Designing a minibinder for a DUF4240 domain protein

The target is a DUF4240 domain-containing protein from Clostridiaceae.

Target sequence: MNKDAFWNLIDEVNTKVDRNDQEAVLLATKEKLMELPPSEIAQWDQIKETYRYLANRNHLWAACAATLSHSSTDGFIDFRYWLISQGKEIYLNAIHNPDSLANYDIPKGSANFERYGWIASEAYEAKTGRDLFREKKEYPLEEQVERSIREELHLTPDIPSDWEYSQLPEIVPKLYRKYNSEELESSGMELQQ

Starting binder: MKRDLFKRIREIFEEEGGDFNDLMDILIDKFPDEDLRIVYRIAMRLFDANDGEDFDLEDFLDD

Predicted structure:
Amino acid sequence: MNKDAFWNLIDEVNTKVDRNDQEAVLLATKEKLMELPPSEIAQWDQIKETYRYLANRNHLWAACAATLSHSSTDGFIDFRYWLISQGKEIYLNAIHNPDSLANYDIPKGSANFERYGWIASEAYEAKTGRDLFREKKEYPLEEQVERSIREELHLTPDIPSDWEYSQLPEIVPKLYRKYNSEELESSGMELQQ
Amino acid sequence: MKRDLFKRIREIFEEEGGDFNDLMDILIDKFPDEDLRIVYRIAMRLFDANDGEDFDLEDFLDD
């Protein structure tokens, strides 16, 4: 399992089902994971967790706050699972420019996908009758795969961790306007676009 | 109950000082009757909170 096979699975699911229909995404994702050997299901999960952890960026958390109206650690975990489920293009664009999420059809309050975090565990158990969390260490991800992910992302310097909600119009202006337009109208901060 | 489990896991996290996989191995042994999804989720929250100080991607990928 490598990063290209990882994204091909996700992108293929999104060609067959509506990415906003999370039940359909889960069902289709589980079906495709069940076609893999157990070792590759485990490695797919490790690549997923790698992309989730590398998306732990303050700028992306600000986008989460603007899109979901909260910034809890749990909420941001679920937001990053949702982001991965959206496919390679959306994930990479958001990593490099979190405000780019304003360009996509994201229903208000929908950018969270906790169950996506467990889908490989469900497929692994369905195929093997065993618990992935107890067996993950038997299927280590190769260092070459980790390096290829880091090279793909080309992470730039992050914004400071101490950003405030009042800064969202400056940090993620398009997202803030898209999901907070009623507040902008009420405050007299009419959109200048 | 969930608050008590979080406090117990945080104490282990602060004492052991290992990577994510080392922590999960300890937690699986210490909490055999807990839902491992909950335990895993708490560990993720603890490591994400420390990300700005000492992130080691290689330790995470060794999961």
């Amino acid at each position: 399992m490598n990063k290209d096979a990882f994204w091909n699975l996700i992108d293929e699911v999104n060609t067959k089902v509506d990415r906003n229909d999370q039940e359909a995404v889960l069902l289709a994702t589980k079906e495709k994971l069940m076609e893999l050997p157990p070792s590759e299901i485990a490695q797919w999960d490790q690549i997923k967790e790698t992309y989730r952890y590398l998306a732990n960026r303050n700028h992306l958390w600000a986008a989460c706050a603007a899109t979901l109206s909260h910034s809890s650690t749990d909420g941001f975990i679920d937001f990053r699972y949702w982001l991965i489920s959206q496919g390679k293009e959306i994930y990479l664009n958001a990593i490099h420019n979190p405000d780019s999420l304003a360009n996509y059809d994201i229903p208000k309050g929908s950018a969270n996908f906790e169950r996506y975090g467990w889908i490989a565990s469900e497929a692994y158990e369905a195929k093997t009758g065993r618990d992935l969390f107890r067996e993950k260490k038997e299927y280590p991800l190769e260092e070459q795969v980790e390096r290829s992910i880091r090279e793909e992302l080309h992470l730039t310097p992050d914004i400071p961790s101490d950003w405030e909600y009042s800064q969202l119009p400056e940090i993620v202006p398009k997202l803030y306007r898209k999901y907070n337009s009623e507040e902008l109208e009420s405050s007299g901060m009419e959109l200048q676009q | 109950m969930k608050r008590d489990l979080f406090k117990r896991i945080r104490e282990i996290f602060e004492e052991e000082g290992g990577d994510f996989n080392d922590l999960m191995d300890i937690l699986i042994d210490k909490f055999p009757d807990e839902d491992l999804r909950i335990v895993y989720r708490i560990a993720m929250r603890l490591f994400d909170a420390n990300d700005g100080e000492d992130f080691d991607l290689e330790d995470f990928l060794d999961d």

All structures and binding changes here are computed, not measured.

Variant 1 changes binder leucine 36 to methionine, alanine 49 to phenylalanine and glycine 52 to methionine. Leu36 rests against target Phe133 and Arg134; the other two, in a loop, make no lasting contact. Is binding predicted to improve?

Result: Yes, and this becomes the working design. The pose shifts, Met36 keeps the same partners, and Phe49 settles against target Trp61, Thr73, Phe76 and Ile77, with Met52 alongside. Covering this largely hydrophobic patch probably helps, though no substitution is tested alone.

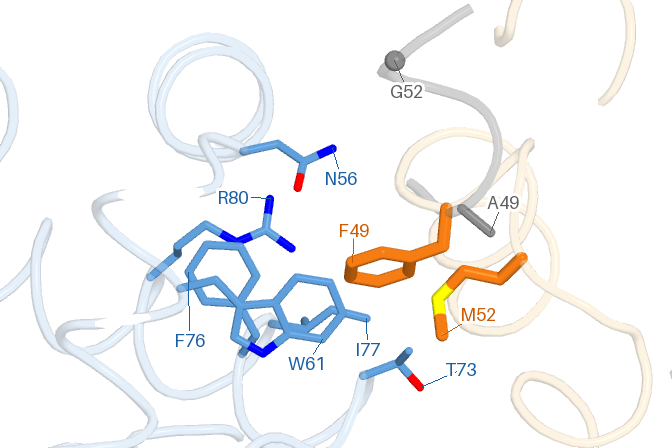
Alanine 49 to phenylalanine and glycine 52 to methionine near target Trp61 and Phe76, with old side chains gray, new ones orange and target residues blue. Dashes in these pictures mark polar contacts in a single prediction; the text counts only contacts that most of the models share.

Variant 2 changes isoleucine 28 to arginine, arginine 41 to glutamine and phenylalanine 47 to isoleucine. Ile28 contacts target Arg134, Arg41 forms salt bridges with target Asp74, Asp78 and Glu114, and Phe47 grazes target Tyr53. Does predicted binding change at all?

Result: Not really, so the working design stands. Gln41 loses the salt bridges but still touches target Trp118. Either they add little, or new contacts, such as Arg28's hydrogen bond to the target Phe133 backbone, compensate.

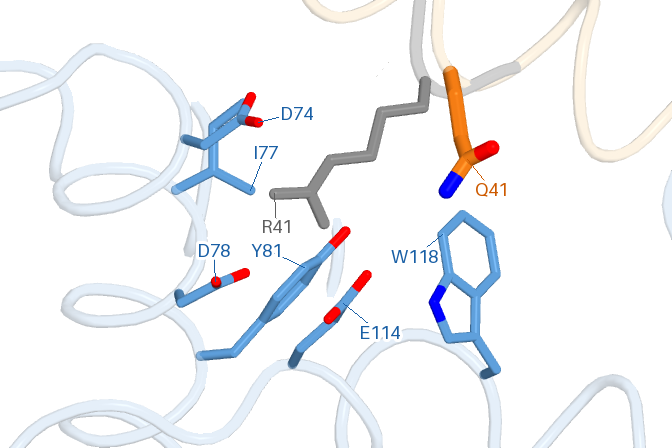
Arginine 41 to glutamine near target Asp74, Asp78, Glu114 and Trp118.

Variant 3 changes aspartate 25 to asparagine, aspartate 56 to alanine and phenylalanine 60 to tryptophan. The originals respectively touch target Lys137, Thr73 (lightly) and Asp74. Is this a stronger predicted binder than the working design?

Result: Yes, stronger, and it carries forward. Asn25 stays against target Lys137 while the other two positions lose contact, which hardly explains the gain. The benefit may be indirect, since binder Phe20 now meets target Glu49 and Tyr53.

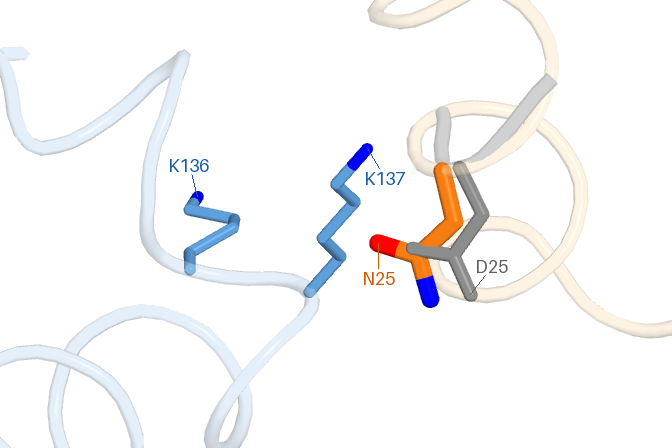
Aspartate 25 to asparagine near target Lys136 and Lys137, with the old binder overlaid on the new pose.

Variant 4 changes phenylalanine 20 to isoleucine, glutamate 34 to phenylalanine, methionine 36 to phenylalanine and leucine 57 to glutamine. Phe20 lies against target Glu49 and Tyr53, Glu34 and Met36 engage target Arg134, and Leu57 brushes target Thr73. Claim: predicted binding improves. Agree or disagree?

Result: Disagree; it is far worse. Ile20 makes only glancing contact, and position 34 loses its backbone hydrogen bond to target Arg134. Both losses could contribute.

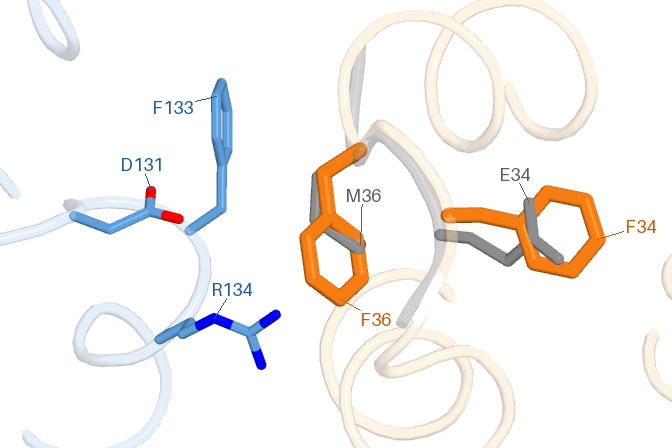
Methionine 36 to phenylalanine and glutamate 34 to phenylalanine near target Phe133 and Arg134.

Variant 5 changes methionine 1 to glycine, phenylalanine 47 to tyrosine, aspartate 54 to glutamate and aspartate 63 to lysine. Only Phe47 has a consistent partner, target Tyr53. Keep or toss?

Result: Keep; predicted binding improves, making this the working design. Tyr47 retains its partner, the other three remain uninvolved, and binder Arg45 regains a hydrogen bond to target Thr73. These contacts leave the cause unclear.

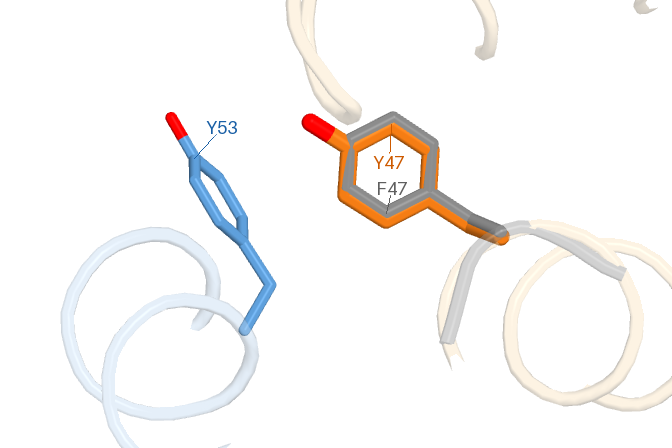
Phenylalanine 47 to tyrosine beside target Tyr53.

Variant 6 changes phenylalanine 20 to asparagine, arginine 37 to lysine and tyrosine 47 to histidine. Both original rings touch target Tyr53; Arg37 lies along target Trp118 and Phe133 and pairs with Glu122. Does it bind better?

Result: No, it is predicted to bind far worse. The pose shifts, Asn20 disengages, and Lys37 keeps only target Trp118. Positive charge alone may not replace arginine's reach and flat guanidinium group.

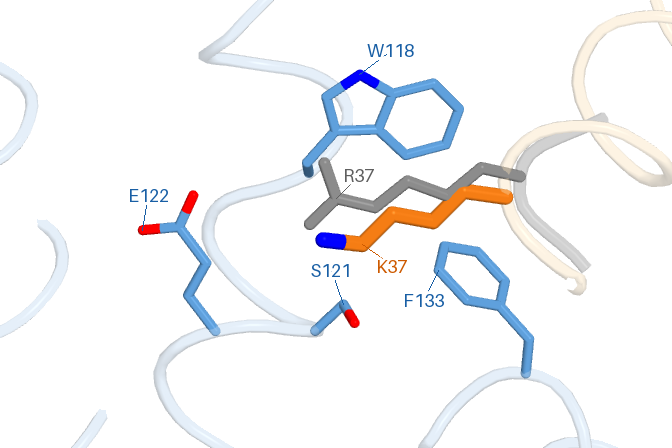
Arginine 37 to lysine near target Trp118, Glu122 and Phe133.

Variant 7 changes isoleucine 9 to valine, isoleucine 28 to valine, tyrosine 47 to phenylalanine and tryptophan 60 to phenylalanine. Ile9 has no regular partner, Ile28 meets target Phe133 and Arg134, Tyr47 meets target Tyr53, and Trp60 hydrogen-bonds to target Asp74. Does this do anything to binding?

Result: Yes, it weakens predicted binding. The shorter Val28 misses target Phe133, and Phe60 lacks tryptophan's hydrogen-bond donor. Either may matter.

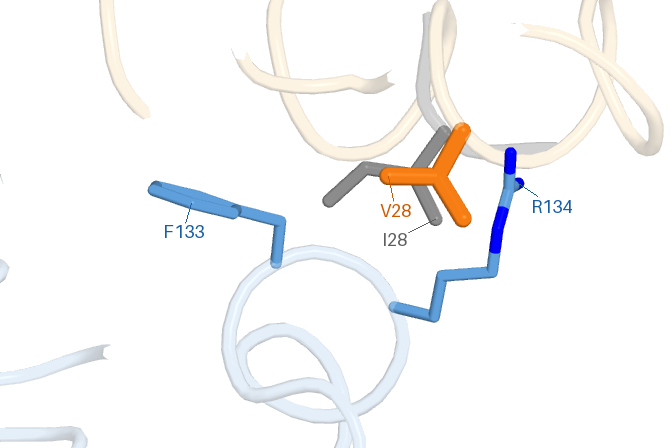
Isoleucine 28 to valine near target Phe133 and Arg134.

Variant 8 changes phenylalanine 20 to arginine, glutamate 53 to proline and phenylalanine 55 to glutamate. Phe20 contacts target Glu49 and Tyr53; of the two binder loop residues, only Phe55 reaches the target, at Thr73. Is this a stronger binder?

Result: No, it is predicted to be far weaker. Arg20 keeps only target Tyr53, Glu55 loses contact, and binder Asp19 and Asn21 lose hydrogen bonds. Phe20 may help position these neighbors.

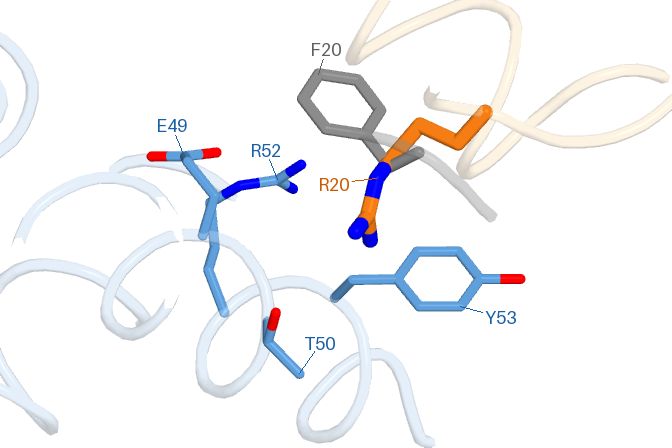
Phenylalanine 20 to arginine near target Glu49 and Tyr53.

Variant 9 changes phenylalanine 20 to tryptophan, aspartate 33 to serine, methionine 44 to tyrosine and phenylalanine 55 to tryptophan. The phenylalanines start as above, Asp33 skims target Arg134, and Met44 nestles among target Arg52, Ile77 and Tyr81. Claim: this binds better. Agree or disagree?

Result: Disagree; modelled binding is much worse. Trp20 loses target Glu49, Tyr44 loses target Tyr81, and Trp55 disengages. The bulkier side chains may fit poorly.

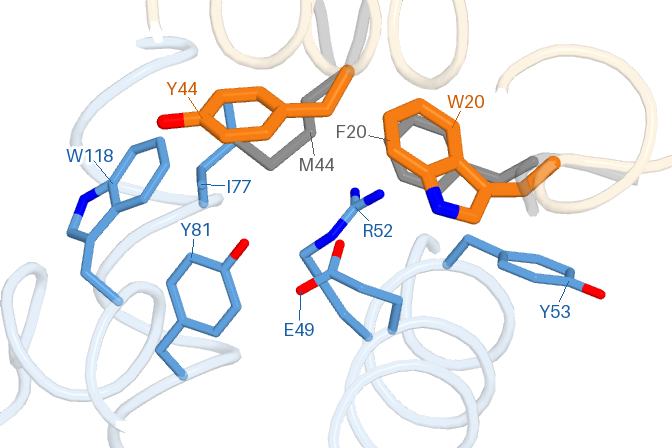
Methionine 44 to tyrosine and phenylalanine 20 to tryptophan near target Arg52, Tyr53 and Tyr81.

Variant 10 changes phenylalanine 20 to tyrosine, phenylalanine 31 to leucine, arginine 45 to glutamate and phenylalanine 49 to tyrosine. Phe20 touches target Tyr53, Phe31's backbone bonds to target Arg134, Arg45 pairs with target Asp74, and Phe49 covers the target's Trp61 patch. Keep or toss?

Result: Toss; predicted binding worsens greatly, although both tyrosines add hydrogen bonds. Glu45 puts negative charge beside target Asp74, and binder Asp19 again loses target Tyr53. Repulsion and lost contacts plausibly outweigh the gains.

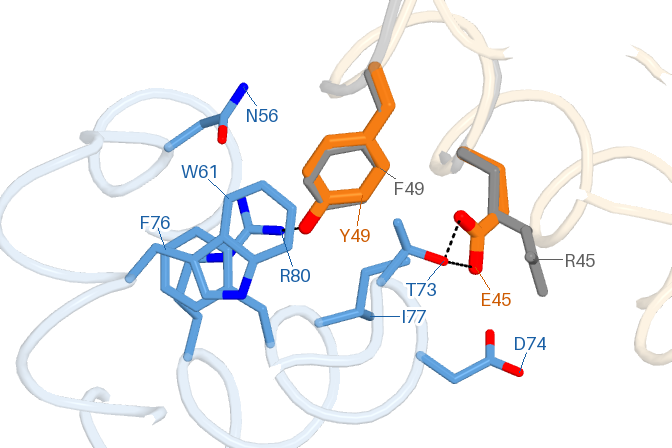
Phenylalanine 49 to tyrosine and arginine 45 to glutamate near target Trp61, Asp74 and Arg80.

Variant 11 changes phenylalanine 20 to arginine, isoleucine 28 to valine and aspartate 62 to lysine. Phe20 meets target Glu49 and Tyr53, Ile28 meets target Phe133 and Arg134, and Asp62 has no lasting partner. Does it bind better?

Result: No, predicted binding is worse. Arg20 loses target Glu49 and Val28 loses target Phe133, both plausible costs. The drop is smaller than in variant 8, suggesting that Arg20 was not the whole problem there.

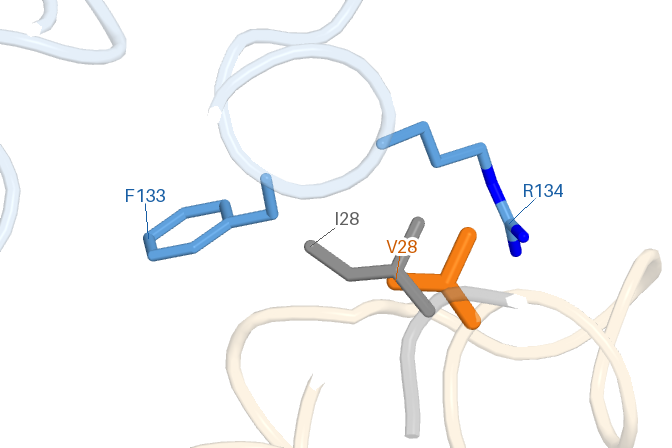
Isoleucine 28 to valine beside target Phe133 and Arg134.

Variant 12 changes phenylalanine 20 to glutamine, arginine 37 to isoleucine, tyrosine 40 to isoleucine and tyrosine 47 to methionine. Phe20 and Tyr47 share target Tyr53; Arg37 and Tyr40, on helix 3, share target Trp118 and Phe133. Is binding affected at all?

Result: Yes, it is predicted to weaken sharply. The pose shifts, Gln20 and Met47 only graze target Tyr53, and each isoleucine keeps just one aromatic partner. Thinner coverage of both sites is a likely cause.

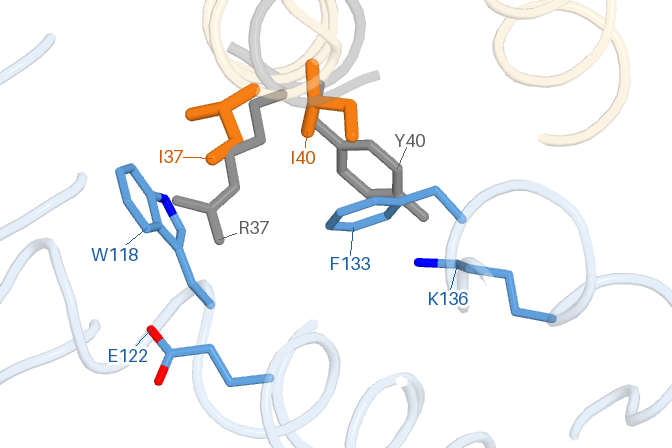
Tyrosine 40 to isoleucine and arginine 37 to isoleucine near target Trp118, Glu122 and Phe133.

Variant 13 changes phenylalanine 31 to valine, methionine 36 to valine, arginine 37 to tryptophan and arginine 45 to asparagine. Phe31 and Met36 contact target Arg134; the arginines pair with target Glu122 and Asp74, respectively. Is this a stronger binder?

Result: No, it is computed to be far weaker. Val36 loses target Arg134 and both salt bridges vanish. Trp37's contact with target Glu114 and Asn45's hydrogen bond to target Asp74 apparently cannot compensate.

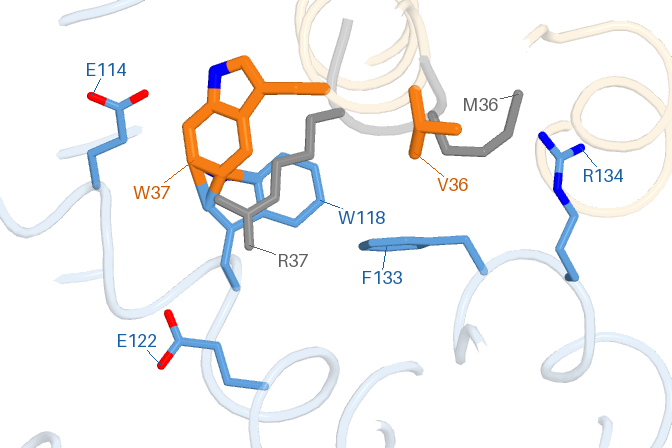
Arginine 37 to tryptophan and methionine 36 to valine near target Trp118, Glu122 and Arg134.

Variant 14 changes aspartate 19 to asparagine, asparagine 25 to arginine and phenylalanine 31 to leucine. Asp19 hydrogen-bonds to target Tyr53 near the target's like-charged Glu146, Asn25 touches target Lys137, and Phe31's backbone bonds to target Arg134. Claim: binding improves. Agree or disagree?

Result: Disagree; the prediction is about equal, and the working design stays. Asn19 and Arg25 gain hydrogen bonds to target Glu146 and Gln46, perhaps offset by lost contacts around target Arg134.

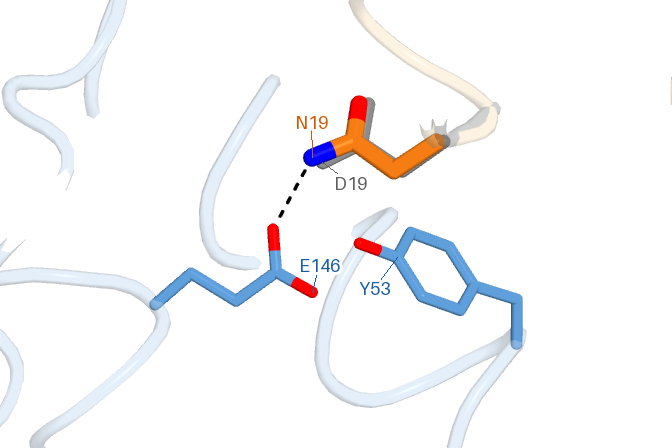
Aspartate 19 to asparagine near target Tyr53 and Glu146.

Variant 15 changes arginine 37 to proline, alanine 43 to valine and arginine 45 to isoleucine, all in helix 3. The arginines pair with target Glu122 and Asp74; Ala43 has no consistent partner. Keep or toss?

Result: Toss; predicted binding falls steeply. The pose shifts, and Pro37 and Ile45 scarcely reach the target. The lost salt bridges probably hurt, and proline may distort the helix.

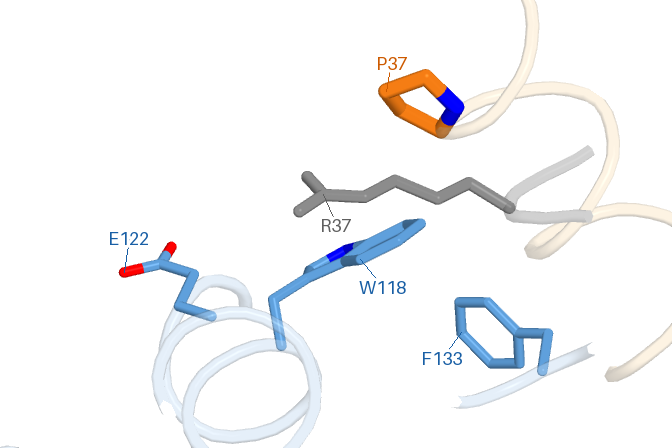
Arginine 37 to proline near target Trp118, Glu122 and Phe133.

The best design is variant 5, which also carries the substitutions of variants 1 and 3. Its interface is confidently modelled, and it is predicted to bind far better than the start.

Final binder: GKRDLFKRIREIFEEEGGDFNDLMNILIDKFPDEDMRIVYRIAMRLYDFNDMEEFALEDWLDK

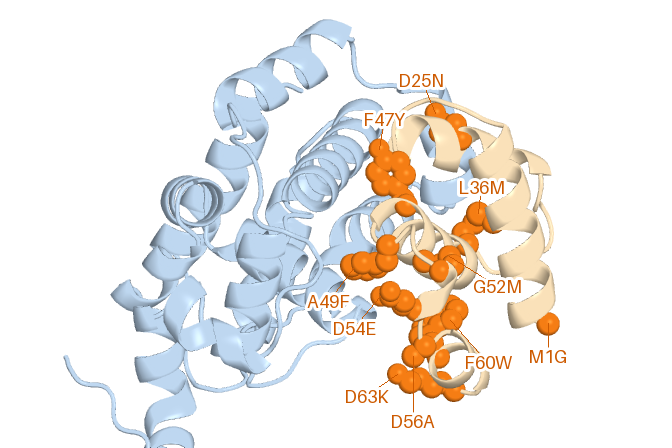
The final complex, with the target pale blue, the binder pale orange and substituted side chains as orange spheres.

The predictions favor a binder that covers the target's aromatic residues: Phe20 and Tyr47 on target Tyr53, Phe49 on the target's Trp61 patch, hydrophobic Ile28 and Met36 on target Phe133, and Arg37 and Tyr40 across target Trp118 and Phe133. The favored designs keep a flexible Met44, backbone hydrogen bonds to target Arg134, and complementary charges along helix 3, with Arg37 facing target Glu122, Arg45 facing target Asp74, and Asp48 (never varied) facing target Arg52 and Arg80. Arg41 appears more negotiable. Although substitutions always come in groups, the predictions argue against replacing Phe20, even with another aromatic, shortening Ile28 to valine, or giving up Arg37 or Arg45.